# Antibody edits against a DUF4406 domain-containing protein

The target is a DUF4406 domain-containing protein from Mucilaginibacter.

Target sequence: MITEIQNIAARLAENTQDKPVIYVAGKVTGMDYSEAYNNFKVKQIELEEKGYFVLNPCDLVASDLNNWKREMRVALVALVCARYLALLPNWYLSPGAKLERSLAMILGISIIAD

Starting antibody Fv, numbered sequentially along each chain: VH: QVQLQESGPGLVAPSQSLSITCTVSGFSLTRNGVNWVRQPPGKGLEWLGMIYIAGITAYNSALKSRLSISKDNSKSQVFLKMNSLHTDDTARYYCARDKTGYFDYWGQGTTLTVSS VL: DIVLTQSPASLSASVGETVTITCRASGNVGNFLAWYQQKQGKSPQLLVYYANKLADGVPSRFSGSGSGTQYSLKINSLQPDDFGSYYCQHYKRSPLTFGGGTKLEIK

A model of the two together, with the target as the first chain:
């Protein structure tokens, strides 16, 4: 967990132009991982073209067998560092993405659609 | 400069195990995954598997039971292990940097010969 | 597994000609398709990704096209340096697979 928190901090330090920080949420569990990975990466490219600095959980959260709660805690650290949340179209099929959306609403993290 | 370099045993007997190391420089294993690809003499490319940034692995369906990919981020090394070698495993073995499933930088490859 | 079928398996053409190599997928790959060039004795090199985007440093005489299950690599105005083998590769989902290759000989 400490290593991933350090990776999040290192990623944020790359934002030298103070671009608006956006986190991407969507379904991973129950999908082919390579398809999920591609969905997040395509979205990241789109958002970067729009001038955002992207936090992609596929790059920040290490897999930990049978410990979804630990993975989710790391993902939430990345989310709370963001000003914006982007939802992949499949977000409503993911308990984790639903949690991230709810937390964003409570914390005033702006949710962008599409 | 992005570089990948494979190192392996060169010659191995059948039924033994292979271990090949990919050493990377010019990028971090916390920022890119790595793929393994082999090429038998005079034949085409065959994807073996990969390790994602997150440490999740994926493997060629036909070889899955014999393959293991792991990494050490701090040493900038990725490891390919293959058990129960056959003469059919004779090939040049490459590691390549992953982008989103396509490979933008390749190592020079290392040749494995499986012969009794 | 998604199987990629390349055609032709081999091809001879003269300098200055235009050639097209095709790659057919057994299922929809959604433009997650790359092309590589491998010169004899060398490692493969990326030419095209996402079906139609040229990798850095690749001459504009190379172009990729296609969608769904059918993709093509076009080489305009062949140069002597274009001799070698060409492979398509999909990355729609695991496992990743390569096409069988196309050997291009220039005469």
């Amino acid at each position: 967990m400490i290593t991933e928190i350090q990776n999040i901090a290192a990623r944020l330090a790359e934002n030298t132009q103070d671009k608006p920080v956006i986190y991407v949420a969507g379904k991973v569990t129950g999908m082919d991982y390579s398809e999920a990975y591609n969905n997040f990466k395509v979205k990241q490219i789109e958002l970067e073209e729009k001038g955002y600095f992207v936090l992609n959980p596929c790059d920040l959260v290490a897999s930990d067998l049978n410990n979804w709660k630990r993975e989710m805690r790391v993902a939430l650290v990345a989310l709370v560092c963001a000003r914006y949340l982007a939802l992949l179209p499949n977000w409503y099929l993911s308990p984790g993405a639903k949690l991230e959306r709810s937390l964003a609403m409570i914390l005033g993290i702006s949710i962008i659609a599409d | 400069q992005v570089q990948l370099q494979e190192s392996g045993p060169g010659l191995v007997a059948p039924s033994q195990s292979l271990s090949i190391t990919c050493t990377v420089s010019g990028f971090s294993l916390t920022r890119n995954g790595v793929n393994w690809v082999r090429q038998p003499p005079g034949k085409g490319l065959e994807w073996l598997g990969m390790i994602y940034i997150a440490g999740i692995t994926a493997y060629n369906s036909a070889l899955k039971s014999r393959l293991s990919i792991s990494k050490d981020n701090s040493k900038s090394q990725v490891f390919l292990k293959m058990n129960s070698l056959h003469t059919d495993d004779t090939a040049r073995y490459y590691c390549a940097r992953d982008k989103t499933g396509y490979f933008d930088y390749w190592g020079q490859g290392t040749t494995l010969t499986v012969s009794s | 597994d998604i199987v990629l079928t390349q055609s032709p398996a081999s091809l001879s053409a003269s300098v200055g000609e235009t050639v097209t190599i095709t790659c057919r997928a057994s299922g929809n790959v959604g433009n997650f398709l790359a092309w590589y060039q491998q010169k004899q004795g060398k490692s493969p090199q990326l030419l095209v990704y996402y079906a139609n985007k040229l990798a850095d440093g690749v001459p504009s005489r190379f172009s990729g096209s296609g969608s769904g299950t059918q993709y093509s690599l076009k080489i305009n105005s062949l140069q002597p340096d274009d001799f070698g083998s060409y492979y398509c590769q999909h990355y729609k989902r695991s496992p990743l697979t390569f096409g069988g290759g196309t050997k291009l000989e220039i005469k």

All structures and binding outcomes here are computed predictions, not measurements.

## CDR-H2 and CDR-H3

Q: How does heavy-chain Y52S/T100R alter the predicted interaction with the target?

A: It is greatly diminished, and no reliable pose emerges. In the starting design, heavy-chain Tyr52 lies against target Tyr33, Ser34 and Tyr37, and Thr100 against target Lys41. Serine gives up a broad aromatic surface, while arginine brings positive charge toward a lysine. Either could be responsible.

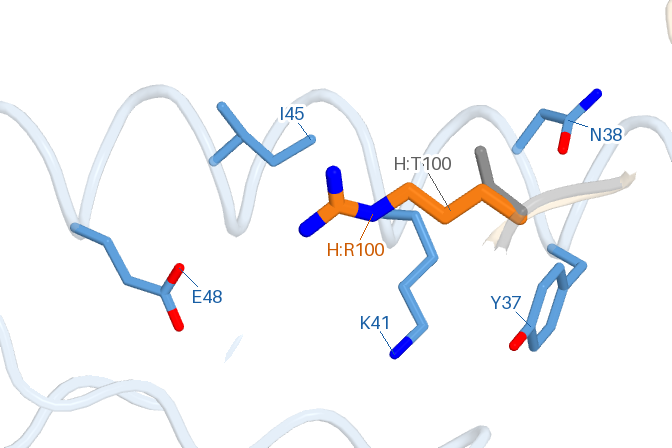
Heavy-chain T100R, overlaid on the earlier pose near target Asn38 and Lys41, with the old side chain gray, the new one orange and target residues blue. The close-ups each come from a single predicted structure, whose polar contacts are dashed; the text goes by what most predictions agree on, which may be fewer bonds.

Q: Assume heavy-chain A54L is introduced. Is binding predicted to drop?

A: Yes, it drops. Heavy-chain Ala54 touches target Ala62 and makes a backbone hydrogen bond with Ser63. Leucine keeps a bond to Ser63 and spreads across target Asp59 through Ala62, but heavy-chain Ile53 loses Asp59. The extra bulk probably displaces its neighbor.

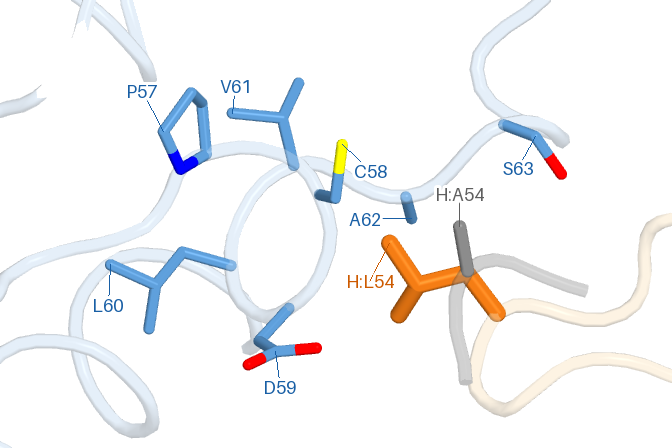
Heavy-chain A54L beside target Asp59 through Ser63.

Q: Does heavy-chain I53V retain less predicted affinity than the current lead?

A: No, it holds more and becomes the current lead. Both isoleucine and valine rest against target Asp59, so the contacts leave the gain unexplained. The shorter side chain may simply fit more comfortably.

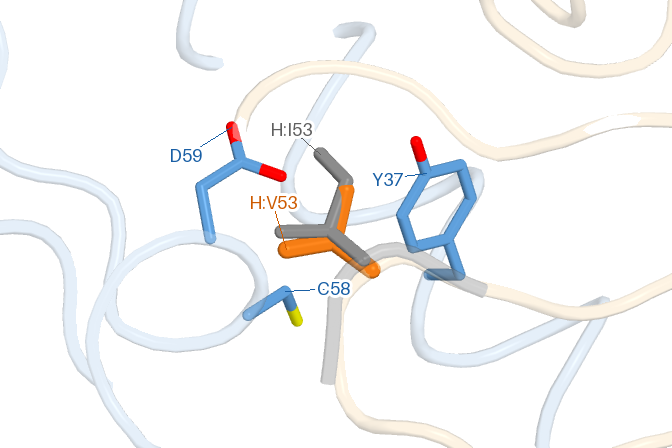
Heavy-chain I53V near target Tyr37, Cys58 and Asp59.

## The light-chain loops and their heavy-chain neighbors

Q: Is light-chain R93Q a predicted upgrade over the current lead?

A: No, it is a sideways move and is not kept. Arginine and glutamine both only graze target Asp32, Ser34 and Glu35, so the positive charge seems to contribute little despite the nearby acids. Heavy-chain Tyr52 loses contact with target Ser34, at no evident cost.

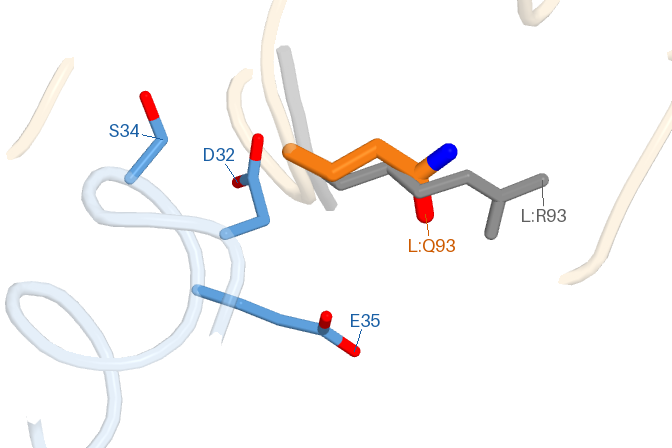
Light-chain R93Q near target Asp32, Ser34 and Glu35.

Q: Is heavy-chain R31K/A54W expected to bind worse?

A: Yes, far worse, and the model cannot place it reliably. In the current lead, heavy-chain Arg31 touches target Arg11 and forms a salt bridge with Glu14, while Ala54 sits by target Ala62 and Ser63. Lysine keeps the charge with less reach, and tryptophan may crowd a site where leucine already fares poorly. Their effects cannot be separated.

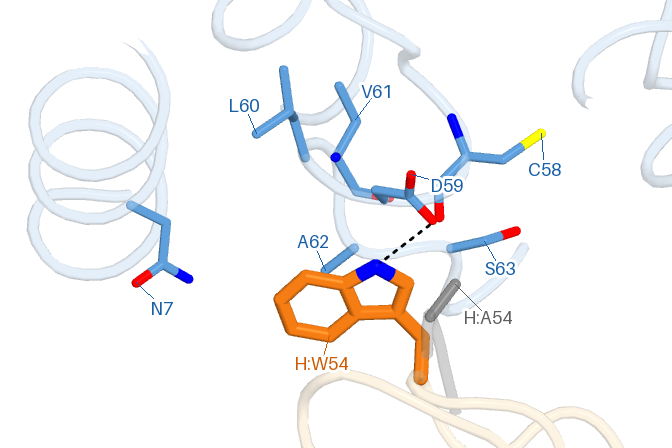
Heavy-chain A54W beside target Asp59 through Ser63.

Q: What does heavy-chain Y52S/light-chain K92R do to the modelled interaction?

A: It weakens it severely, leaving no dependable pose. In the current lead, light-chain Lys92 only brushes target Glu35 and Asn38, and arginine preserves its charge. Removing the heavy-chain Tyr52 ring from target Tyr33, Ser34 and Tyr37 is the likelier cause, since both pairs containing Y52S behave alike, though it is never tested alone.

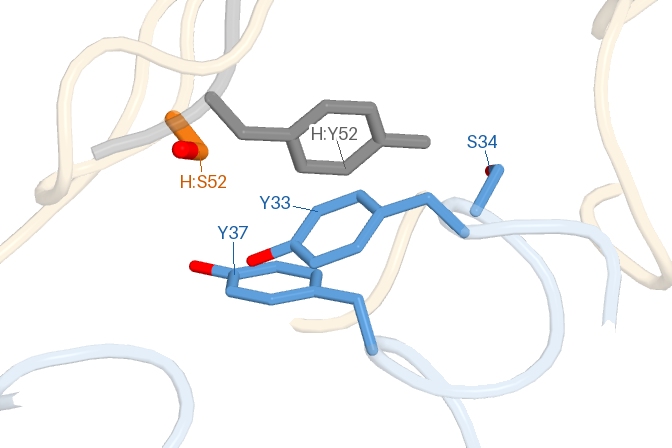
Heavy-chain Y52S near target Tyr33, Ser34 and Tyr37.

Q: Suppose light-chain F32L is made. Does predicted binding fall?

A: No, it stays about level, and the current lead stands. Light-chain Phe32 lies against target Asn38 and Val42, whereas leucine hardly reaches Asn38. The ring appears dispensable here, at least when another hydrophobic side chain replaces it.

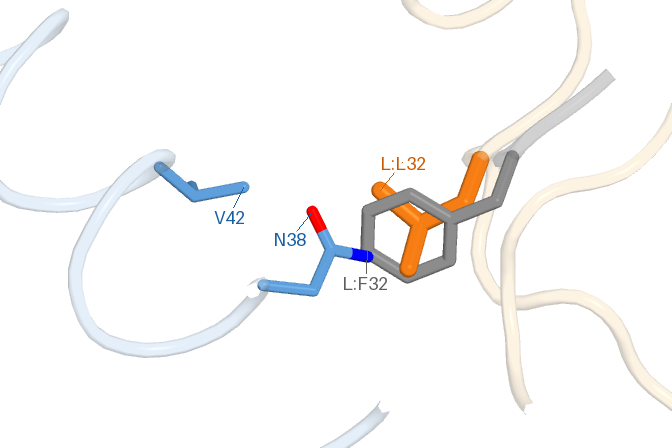
Light-chain F32L near target Asn38 and Val42.

## Across the heavy-chain loops

Q: Does heavy-chain I56V/T100V have less predicted affinity than the current lead?

A: No, it has more, and both edits are carried forward. Heavy-chain Val56 keeps isoleucine's contact with target Tyr33 but lets go of Ser63. Val100 keeps threonine's contact with target Lys41 and adds Asn38. Swapping a hydroxyl for a methyl may suit the lysine's hydrocarbon stem, but neither edit can be credited alone.

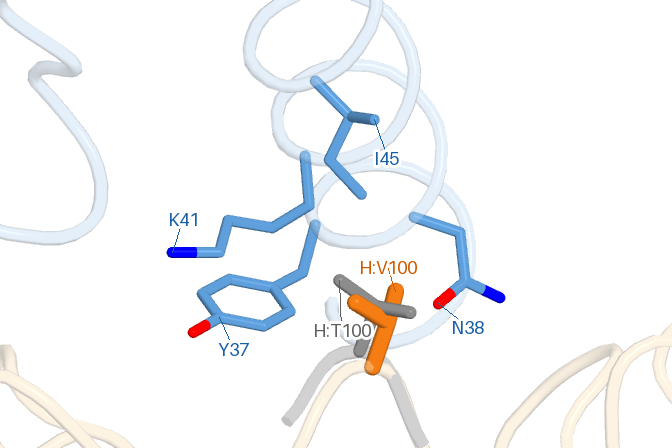
Heavy-chain T100V near target Tyr37, Asn38 and Lys41.

Q: Is heavy-chain R31L an upgrade for predicted binding?

A: No, it is a steep downgrade. Heavy-chain Arg31 forms a salt bridge with target Glu14, while leucine finds no lasting contact. This single edit suggests that the charge pair is an important anchor.

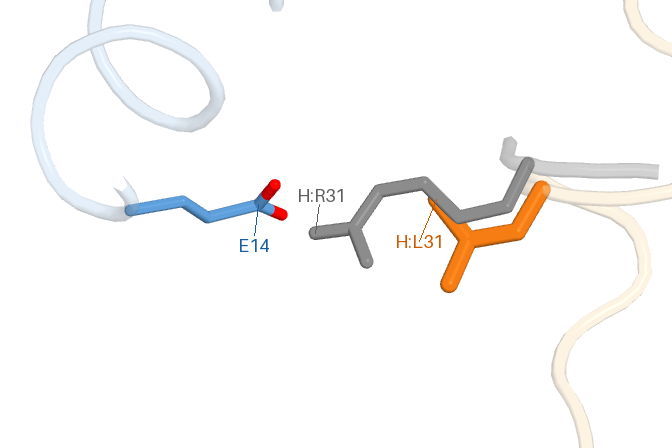
Heavy-chain R31L near target Glu14.

Q: Will heavy-chain V53T bind worse in the prediction?

A: Yes, worse. Threonine keeps valine's contact with target Asp59 and adds hydrogen bonds to that residue and the Cys58 backbone. However, heavy-chain Arg31 now sits near the like-charged target Arg11, and light-chain Phe32 loses target Asn38. The new bonds may not repay these shifts and the cost of stripping water from a hydroxyl.

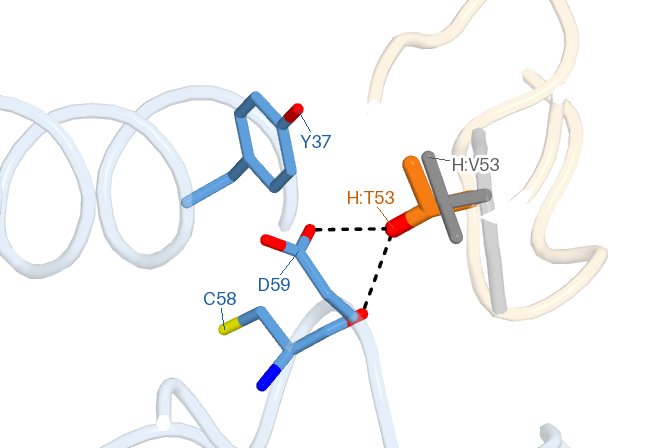
Heavy-chain V53T near target Cys58 and Asp59.

## Where the heavy and light chains meet the target

Q: How does heavy-chain R31Q/light-chain F32W change the predicted interaction?

A: It is diminished. Heavy-chain Gln31 gives up the salt bridge to target Glu14 and only skims Lys41. Light-chain Trp32 keeps phenylalanine's contact with target Asn38 and also reaches Val42. Given the R31L result, the missing charge is the likelier cause, though tryptophan's own effect is unknown.

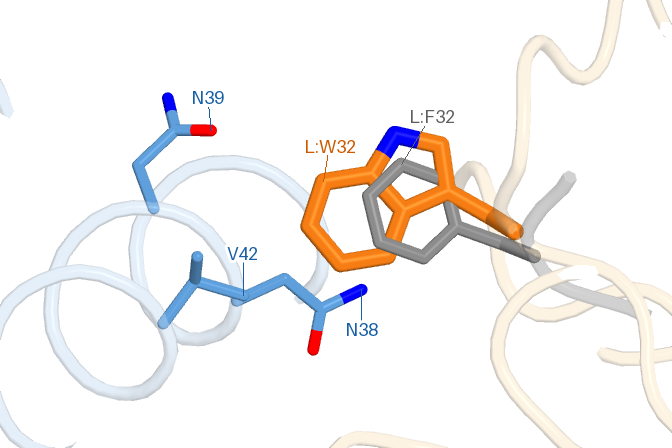
Light-chain F32W near target Asn38, Asn39 and Val42.

Q: Assume heavy-chain V56Y/light-chain S94Y is introduced. Is binding predicted to drop?

A: Yes, sharply, with no trustworthy pose. In the current lead, heavy-chain Val56 rests on target Tyr33, and light-chain Ser94 makes a backbone hydrogen bond to the adjacent target Asp32. Two large rings may overcrowd this short stretch, although either one might be enough.

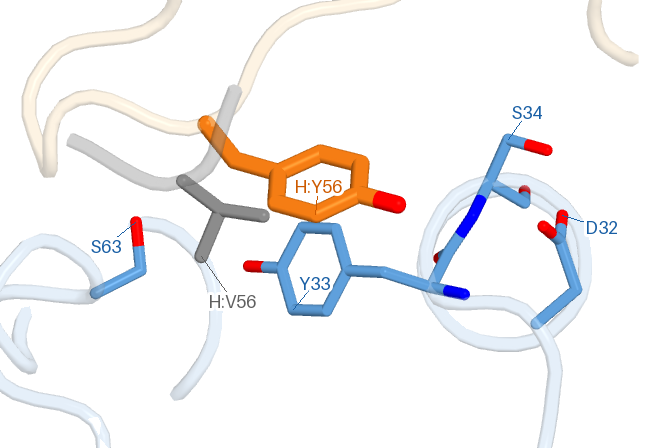
Heavy-chain V56Y near target Asp32, Tyr33, Ser34 and Ser63.

Q: Does heavy-chain G101N retain less predicted affinity than the current lead?

A: No, it holds far more and becomes the current lead. Heavy-chain Gly101 has no stable contact, but asparagine hydrogen-bonds to target Asn38 and the Ser34 backbone. Its amide can both donate and accept hydrogen bonds, which plausibly lets it bridge these residues one helical turn apart. Heavy-chain Val100 loses Asn38 in exchange.

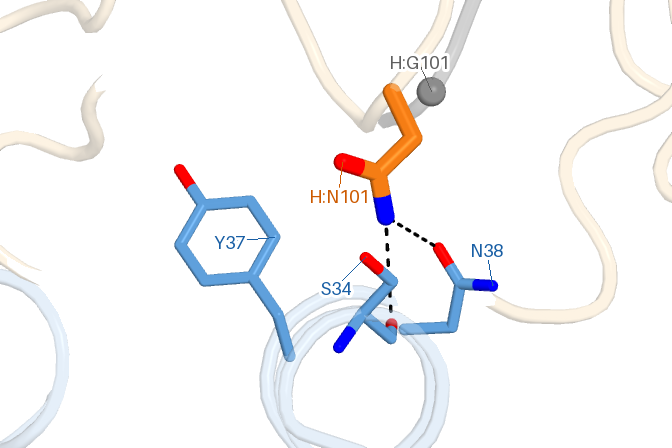
Heavy-chain G101N near target Ser34, Tyr37 and Asn38.

Q: Is light-chain S94H a predicted upgrade over the current lead?

A: No, it is a downgrade. Histidine keeps serine's backbone bond to target Asp32 and presses against Tyr33 and Ser34. Heavy-chain Asn101 and light-chain Tyr91 gain hydrogen bonds to target Ser34, and heavy-chain Val100 regains Asn38. But heavy-chain Tyr52 loses its hydrogen bond and packing with target Ser34, and light-chain Phe32 loses Val42. The ring seems to disturb a better arrangement.

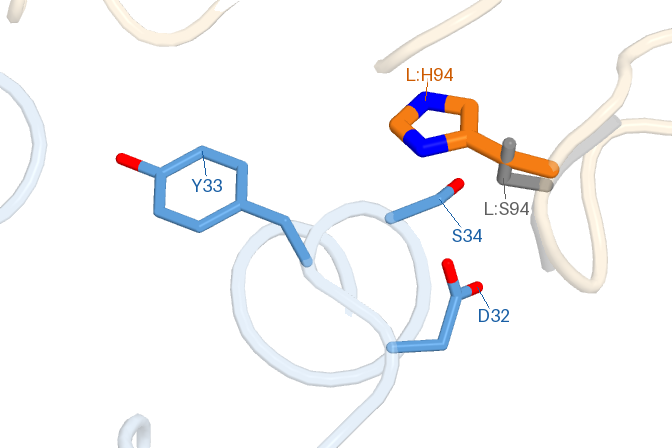
Light-chain S94H near target Asp32, Tyr33 and Ser34.

Q: Is heavy-chain V56G expected to bind worse?

A: Yes, far worse. Glycine trades valine's packing against target Tyr33 for a backbone hydrogen bond to Ser63. Heavy-chain Tyr52 slips off target Ser34 and light-chain Phe32 off Val42, though heavy-chain Val100 regains Asn38. Losing the side chain probably uncovers Tyr33 and loosens the loop.

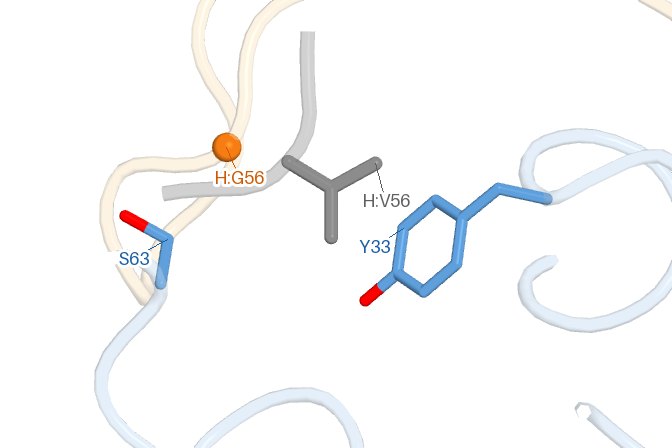
Heavy-chain V56G near target Tyr33 and Ser63.

Q: What effect does light-chain F32Q have on the modelled interaction?

A: It weakens it. Glutamine loses phenylalanine's packing on target Asn38 and Val42, only brushing Asn38. Heavy-chain Val100 picks up that target residue, but heavy-chain Asn101 and light-chain Tyr91 both lose their hydrogen bonds to it. Leucine also makes little contact yet is tolerated in an earlier design, so the cost may come from a polar group unsettling these bonds.

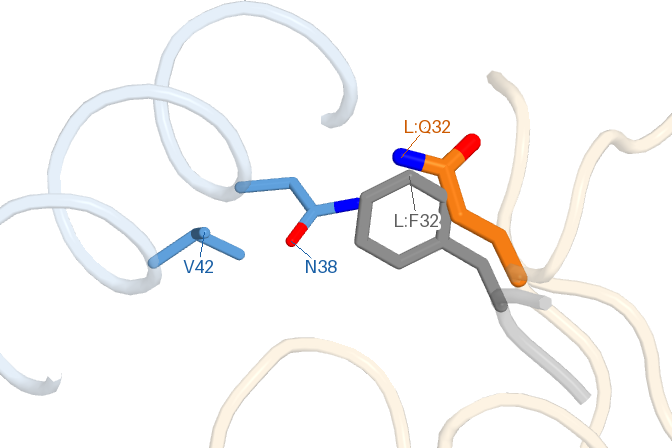
Light-chain F32Q near target Asn38 and Val42.

## The whole interface

The best design carries heavy-chain I53V/I56V/T100V/G101N. It has a confidently modelled interface and is predicted to bind far better than the starting antibody.

Final sequence: VH: QVQLQESGPGLVAPSQSLSITCTVSGFSLTRNGVNWVRQPPGKGLEWLGMIYVAGVTAYNSALKSRLSISKDNSKSQVFLKMNSLHTDDTARYYCARDKVNYFDYWGQGTTLTVSS VL: DIVLTQSPASLSASVGETVTITCRASGNVGNFLAWYQQKQGKSPQLLVYYANKLADGVPSRFSGSGSGTQYSLKINSLQPDDFGSYYCQHYKRSPLTFGGGTKLEIK

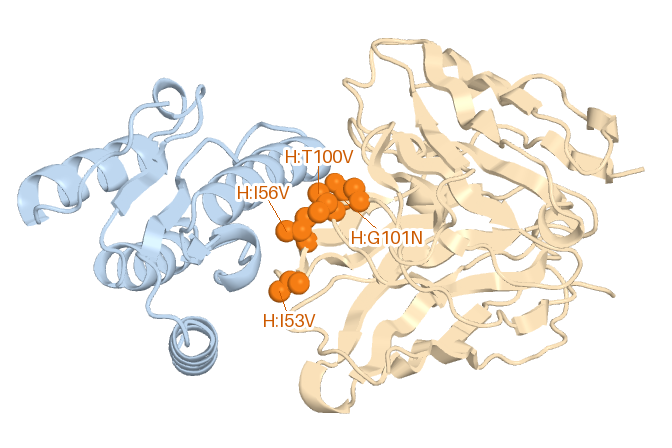
The final complex, with the target pale blue, the binder pale orange and side chains that differ from the start as orange spheres.

The predictions favor a polar core on the target helix bearing Ser34 and Asn38. Heavy-chain Asn101 bonds to both, and the light-chain Tyr91 backbone also bonds to Asn38. Farther out, they favor heavy-chain Arg31 paired with target Glu14. Heavy-chain Tyr52 covers target Tyr33, Ser34 and Tyr37 and seems worth keeping, though it is only changed alongside other edits.

Around these anchors, compact hydrophobic side chains are preferred. On the heavy chain, these are Val53 at target Asp59, Ala54 by Ser63, Val56 on Tyr33 and Val100 on Lys41. On the light chain, the predictions favor phenylalanine or leucine at position 32 and a small Ser94 beside target Asp32. Light-chain Lys92 forms a salt bridge with target Glu35 in the final model, but its value is not isolated, and light-chain position 93 tolerates glutamine.

The predictions argue against losing the charge at heavy-chain position 31, removing the side chain at heavy-chain 56, adding bulk at heavy-chain 54 or light-chain 94, and placing polar groups at heavy-chain 53 or light-chain 32. Extra contacts tend not to help when they displace the packing already in place.